Engineer: The surface this minibinder covers on bacterial adenosylcobinamide kinase combines a hydrophobic helical patch, glycine-rich loops and several charged side chains.

The target sequence is: MAQVIYISGGARSGKSAYAQRLAEACPGPLLYLATAGVHDGEMAERVARHQRQRGDRWSTLEEPLDLSGRLPAASAGQGAILLDCVTLWITNLLFHHGEETAPVFAAVEEFIRILPSLEAPLFLVSNEVGQGIVPENRLARLFRDLAGEVNQRLAATADEAWLVVSGLPLRLK

The 80-residue starting binder is: SLLDEYADAWARLKAALDKAKEDNDAALDDEIFTLYLELERLYYRLIKNSGGPDDPDFYAVAGSPEMRAVRDRFYDYFSQ

Predicted complex (target, then binder):
Amino acid sequence: MAQVIYISGGARSGKSAYAQRLAEACPGPLLYLATAGVHDGEMAERVARHQRQRGDRWSTLEEPLDLSGRLPAASAGQGAILLDCVTLWITNLLFHHGEETAPVFAAVEEFIRILPSLEAPLFLVSNEVGQGIVPENRLARLFRDLAGEVNQRLAATADEAWLVVSGLPLRLK
Amino acid sequence: SLLDEYADAWARLKAALDKAKEDNDAALDDEIFTLYLELERLYYRLIKNSGGPDDPDFYAVAGSPEMRAVRDRFYDYFSQ
Repeated sequence: MAQVIYISGGARSGKSAYAQRLAEACPGPLLYLATAGVHDGEMAERVARHQRQRGDRWSTLEEPLDLSGRLPAASAGQGAILLDCVTLWITNLLFHHGEETAPVFAAVEEFIRILPSLEAPLFLVSNEVGQGIVPENRLARLFRDLAGEVNQRLAATADEAWLVVSGLPLRLK
Repeated sequence: SLLDEYADAWARLKAALDKAKEDNDAALDDEIFTLYLELERLYYRLIKNSGGPDDPDFYAVAGSPEMRAVRDRFYDYFSQ
């Protein structure tokens, strides 16, 4: 079974760079799996940008919603997979499901269920968000609670968990 | 209108991203993400309440190169 490594940090923490360094230590081709945006007209341009930024070992796939359906097949033949990021994936799911959290948790549980089927190490990037959210913003409070619970479930499932602060990785488990 | 609210949310996100470029304040990170959440909620409501991406008014506002560039700046900012 391939390892799952959870990497968390704030915006501009260096979390993605750390996850990339770990993935690049694995042999073979590398897959960057991006969860940004559901905006149809933007996907090809984002894919091209990601490819220019990373180099020839990397291929790029954008999947904002159906990670459980795409990831098992996409993992075949890969040396490692970098999923960037859980936080935007949860954002996409929340609004896709009309701000109902039950189907978001169902999607996360299905994602956890398929992890043993992956053929490559998986590096999950997530964000520590919402620590400064003002109480009167109901959407931000809903998301903070949702993302916090999802992050706990993913970190508990992962074989390793890291927090990146100012470019410095701290092992959590 | 939802289109006016979307344009306003976009302008607020752009302003916050412009300020973050000048300022390394962690409180701006949470503000920027909250503005993104509001923008995405409005996007989904626009799709549900009108012609969505096929509506010429929606495309002119939500699909413009200008608005796309701000979303790309957010993604770049957020994934660092």

How do they meet?

Analyst: Binder helix 2 lies against target T91, F95, L139 and F143, while helix 4 runs from target E42 and R46 toward K15 and S16. All structures and outcomes here are computed, not measured. Each round is compared with the baseline, the best design so far.

Engineer: Should I expect T34Y, L37Y and R71M to leave binding intact, or change it?

Analyst: Change it, for the worse, in the prediction. Both tyrosines find contacts around target F143, but M71 gives up a salt bridge to target E42. Either that loss or the added bulk could be responsible.

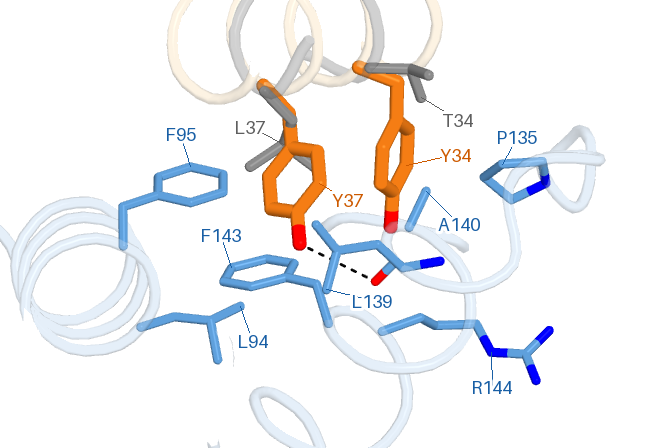
L37Y and T34Y near target F95, L139 and F143, with old side chains gray, new ones orange and target residues blue. Each close-up shows one of several predicted models, with close polar atoms joined by dashes; the discussion ignores those that don't recur across predictions.

Engineer: What do E40D and S79L do to affinity?

Analyst: They raise predicted affinity, and both join the baseline. L79, ending helix 4, keeps its backbone hydrogen bond to target S16 and adds packing against C85 and L88. The shorter binder D40 loses a hydrogen bond to target H39. The added hydrophobic contact plausibly helps, though neither substitution is isolated.

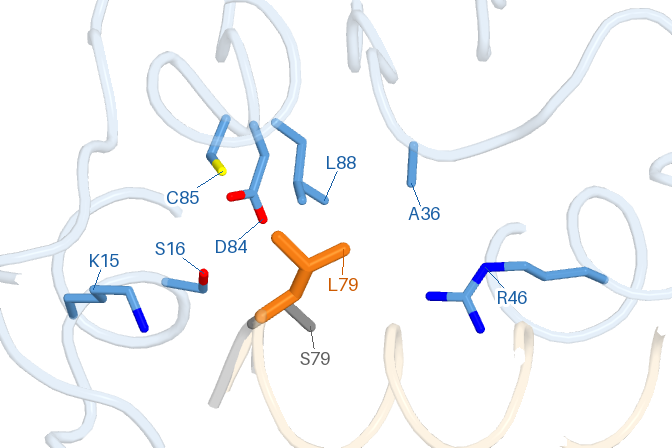
S79L near target S16, C85 and L88.

Engineer: After Y43E and Y75D, does the binder attach better?

Analyst: No, it is predicted to attach less well. In helix 4, Y75 rests against target A36, G37, R46 and L88 and hydrogen-bonds to the G37 backbone. Aspartate offers only a salt bridge to R46, probably a poor exchange. Binder position 43 also switches from target V38 to H39.

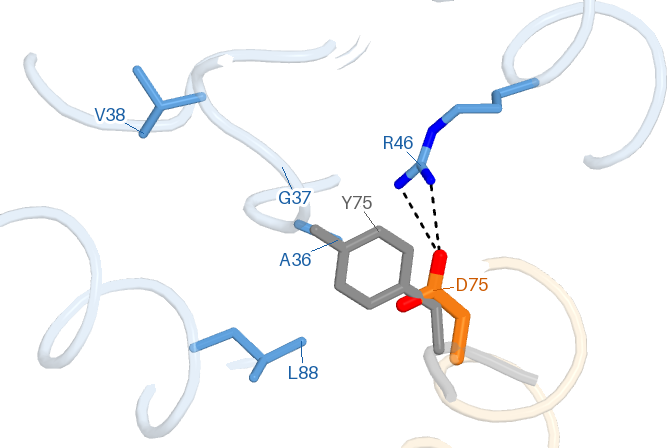
Y75D near target A36, G37, R46 and L88.

Engineer: Would you expect R41K and D76E to help engagement?

Analyst: No, modelled engagement is about the same, so the baseline stays. Lysine preserves arginine's contacts with target F95, E99 and L139. E76 loses aspartate's links to target R46, R49 and H50, suggesting these are dispensable here.

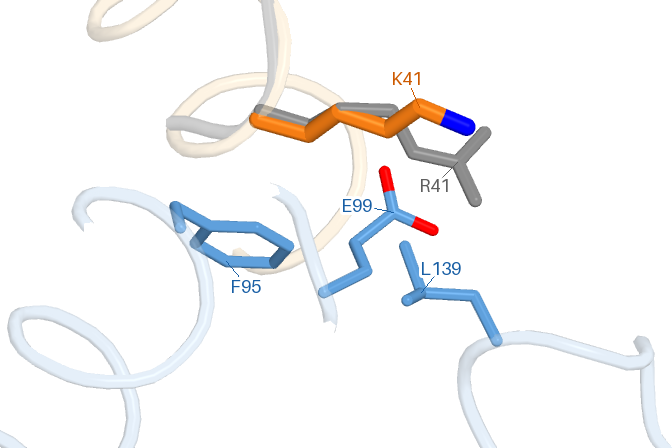
R41K near target F95, E99 and L139.

Engineer: Is the E38G, D72P and Y75K variant an upgrade or a downgrade?

Analyst: A large predicted downgrade. The hydrogen bond to target N137 goes, as do position 72's salt bridges to target R46 and R49. K75 replaces aromatic packing with a positive charge beside R46. Glycine and proline may also destabilize their helices.

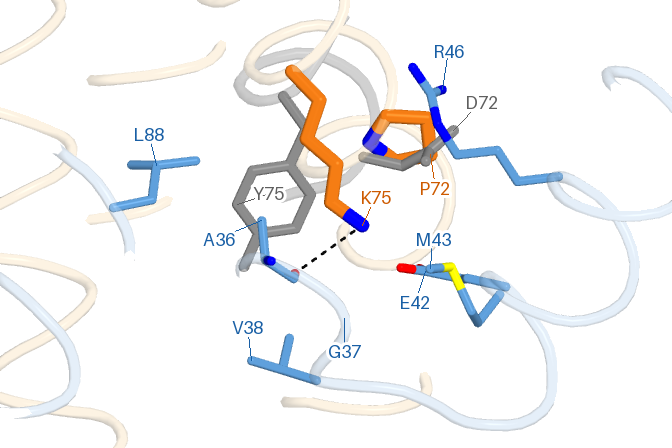
Y75K and D72P near target E42, R46 and L88.

Engineer: Should L37N and E38D leave binding intact?

Analyst: No, predicted binding becomes far worse. In helix 2, L37 nestles among target T91, F95, L139 and F143, whereas polar asparagine retains only F95 and probably suits that greasy patch poorly. The shorter D38 also loses the hydrogen bond to target N137.

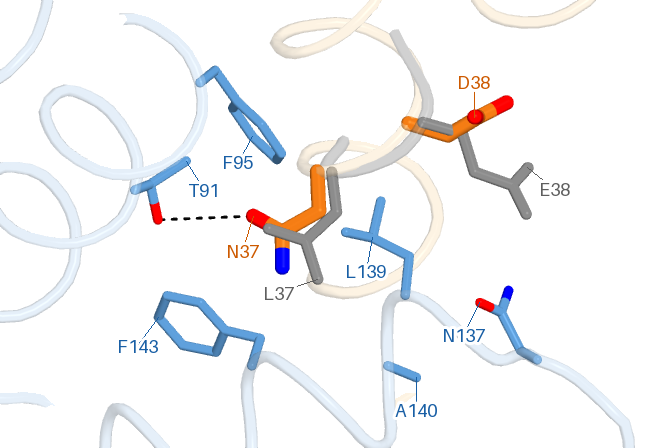
L37N and E38D near target F95, N137, L139 and F143.

Engineer: How do L37A and R68F affect affinity?

Analyst: They reduce computed affinity. A37 likewise reaches only target F95, suggesting that size matters along with hydrophobicity. F68 gains packing against target H39 and M43 but forfeits a salt bridge to E42.

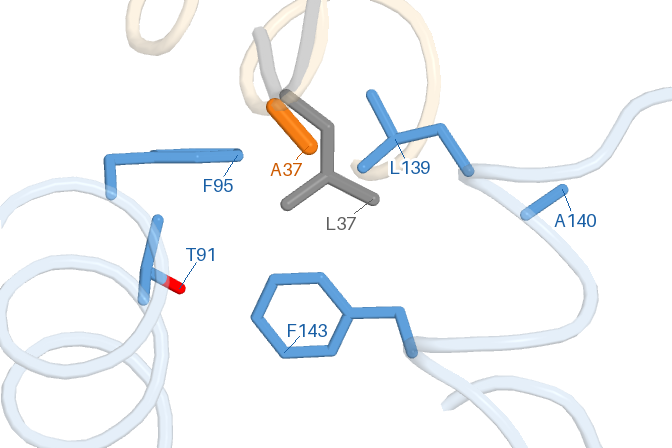
L37A near target T91, F95, L139 and F143.

Engineer: Does the binder attach better with Y36T and Y44F?

Analyst: No, far less well in the model. T36 hardly reaches target L88, which the tyrosine leans against. F44 keeps the contacts with target F95 and H96, so position 36 is the likelier cause, although losing the hydroxyl at 44 could matter.

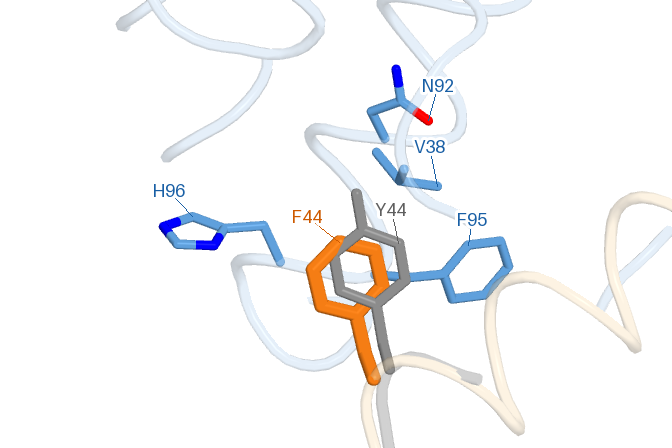
Y44F near target F95 and H96.

Engineer: Would F33H and P53Y help the binder engage?

Analyst: No, they are expected to hinder it. H33, in helix 2, keeps target V129 and F143 but loses T87 and T91. Binder loop residue Y53 gains contacts with target H39 and D40, apparently without compensating.

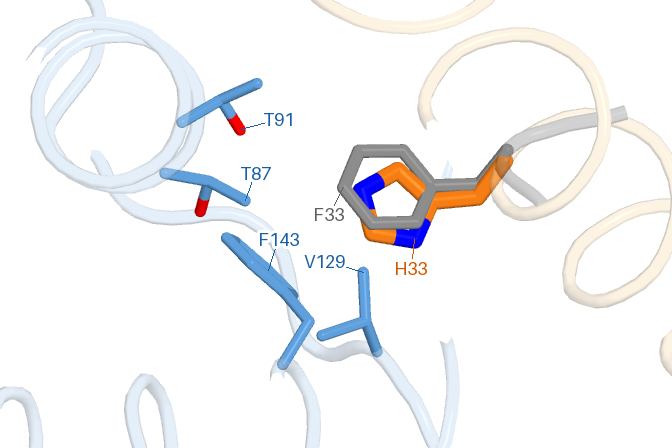
F33H near target T87, T91, V129 and F143.

Engineer: Are Y44R, Y77F and F78H an upgrade or a downgrade?

Analyst: A predicted upgrade, and all three enter the baseline. R44 lies against target V38 and F95 and hydrogen-bonds to N92. H78 gives up target C85 and V129 but retains T87 and L88, and its side chain hydrogen-bonds to N127. F77 keeps target A11 and R12. Pairing packing with hydrogen bonds may explain the gain, but no single substitution can take credit.

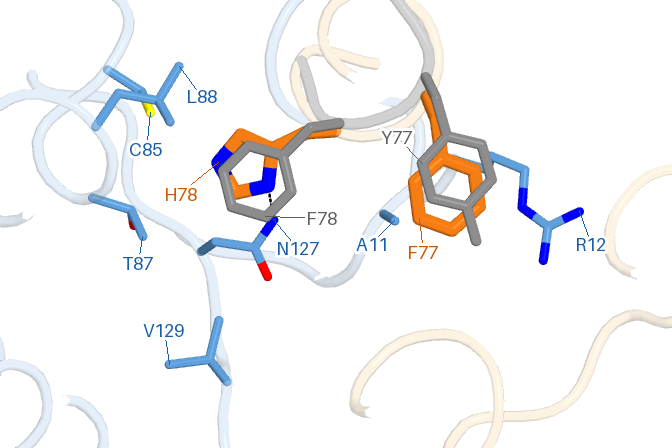
F78H and Y77F near target A11, R12, L88 and N127.

Engineer: Should I expect I47D, Y75W and F77W to change binding?

Analyst: Yes, predicted binding is much worse. Both tryptophans keep their predecessors' partners, so their contacts don't explain it. Binder I47 touches target D40, while aspartate loses that contact and might be repelled by the like charge.

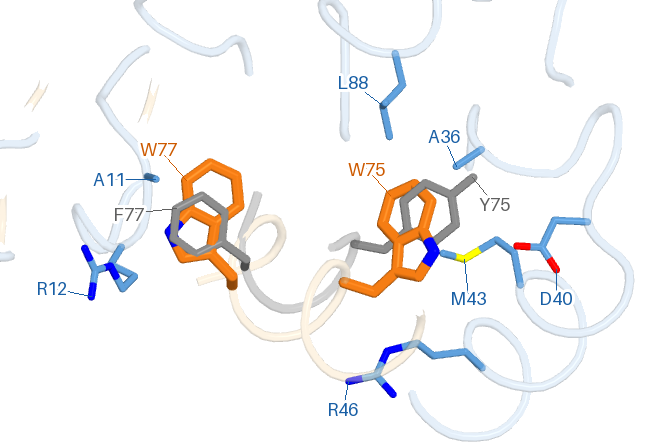
Y75W and F77W near target A11, R12, R46 and L88.

Engineer: What happens to affinity with R44A and L79Q?

Analyst: Predicted affinity falls sharply. A44 loses target V38 and N92 and only grazes F95. Q79 gains hydrogen bonds to target R46 and the D84 backbone but leaves C85 and L88. Lost packing at either position could be the cost.

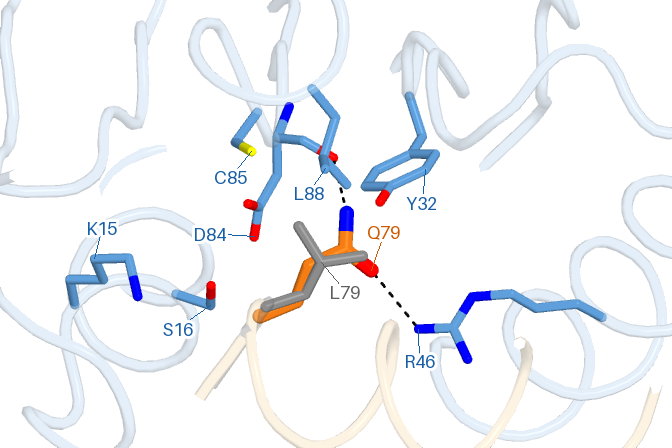
L79Q near target R46, D84, C85 and L88.

Engineer: Is attachment better after Y36A and I47M?

Analyst: No, it is computed to be far poorer. Neither new residue holds a steady contact, where the old ones meet target L88 and D40. This again suggests that binder Y36 matters, without isolating it.

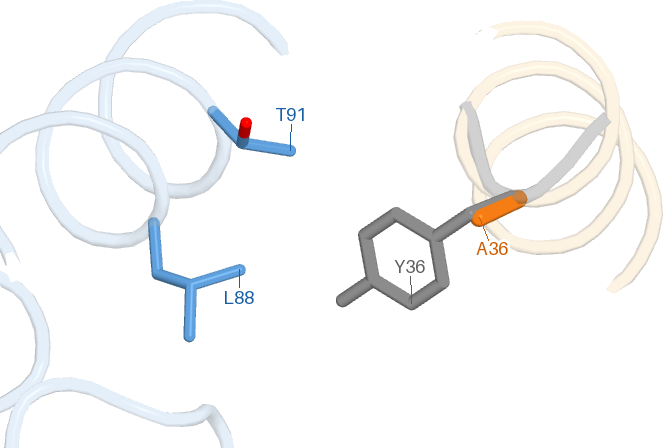
Y36A near target L88 and T91.

Engineer: Would you expect R41V, R71Q and D72E to help?

Analyst: No, they are predicted to hinder engagement severely. The variant has no reliable placement, so its contacts are unknown. In the baseline, these positions form salt bridges with target E99, E42, R46 and R49, and disturbing them together may be too much.

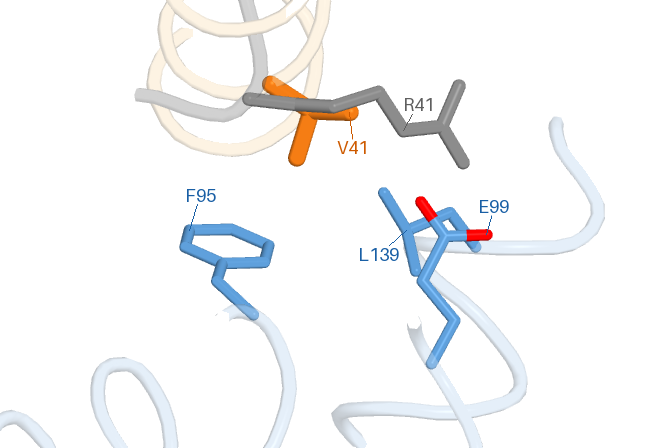
R41V near target F95, E99 and L139.

Engineer: Is D29A with Y75F an upgrade or a downgrade?

Analyst: A steep downgrade in modelled binding. A29 loses the salt bridge to target R12, while F75 keeps tyrosine's packing partners. The missing charge is a plausible cause, but the missing hydroxyl cannot be excluded.

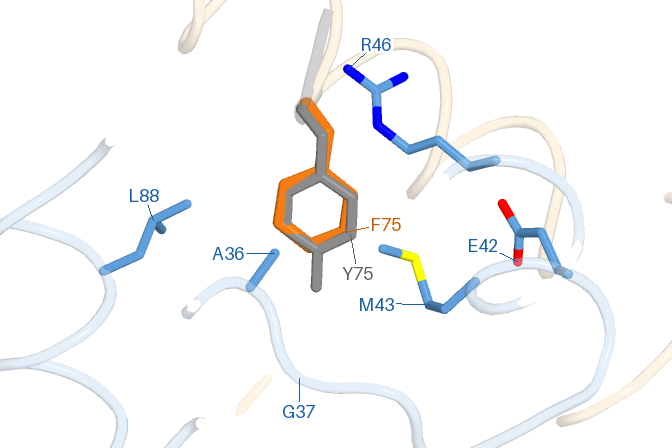
Y75F near target A36, M43, R46 and L88.

Engineer: Would D23Q, Y43E and F77Q leave binding intact?

Analyst: No, predicted binding worsens greatly. E43 trades tyrosine's contacts with target V38 and D40 for H39, perhaps because the two acids repel. Q77 loses the ring's packing against target A11 and R12. Binder position 23 only brushes the target either way.

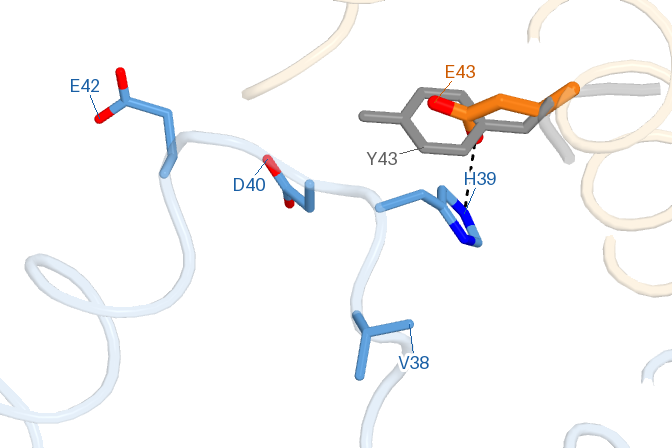
Y43E near target V38, H39 and D40.

Engineer: What do A20G, F33Q and R44M do to affinity?

Analyst: They greatly reduce predicted affinity, leaving no trustworthy pose to interpret. Baseline contacts at stake include binder F33 against target T87 and F143, binder R44's hydrogen bond to target N92, and binder A20's backbone bond to target R12.

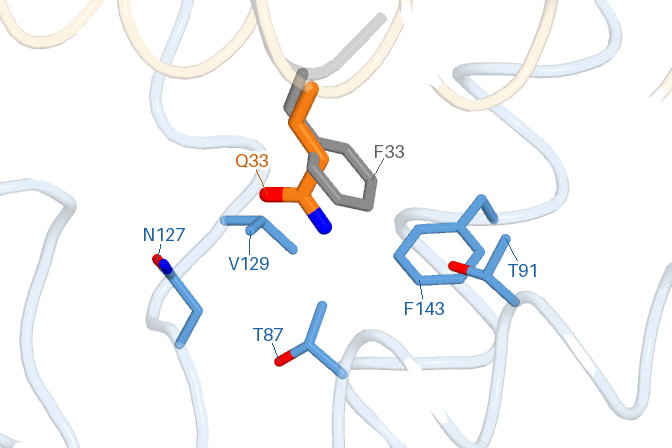
F33Q, overlaid on the earlier design's pose, near target T87, V129 and F143.

Engineer: Which design comes out best overall?

Analyst: The one carrying E40D, Y44R, Y77F, F78H and S79L. It is predicted to bind far better than the start, with a confidently modelled interface.

Its sequence is: SLLDEYADAWARLKAALDKAKEDNDAALDDEIFTLYLELDRLYRRLIKNSGGPDDPDFYAVAGSPEMRAVRDRFYDFHLQ

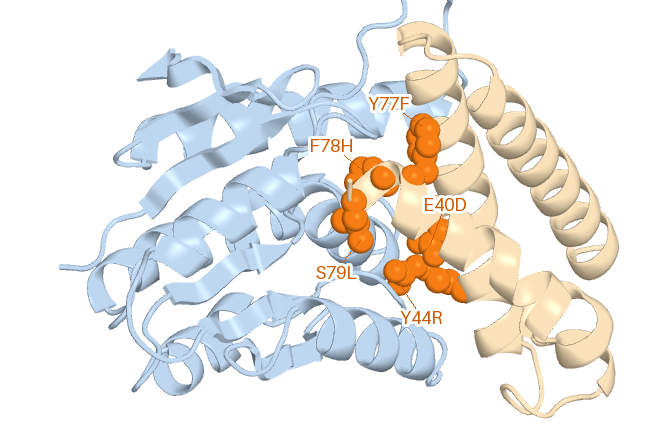
The final complex, with the target pale blue, the binder pale orange and side chains differing from the start as orange spheres.

Engineer: What does this target want from a binder?

Analyst: Since substitutions come in groups, the preferences are inferred. On helix 2, the predictions favor F33, Y36 and L37 covering the hydrophobic surface around target L88, F95 and F143. Nearby, they favor binder Y43 and I47 against target D40, and an arginine at 44 that both packs and hydrogen-bonds.

On helix 4, they favor tyrosine at 75, an aromatic ring at 77, histidine at 78 facing target N127, and leucine at 79 against target C85 and L88. Complementary charges surround these contacts: binder D29, R41, R71 and D72 pair with target R12, E99, E42 and R46, respectively.

The predictions disfavor shrinking binder 36 or 37, polar replacements at 33 or 37, acids at 43 or 47, charge at 75, and glycine or proline within the contacting helices.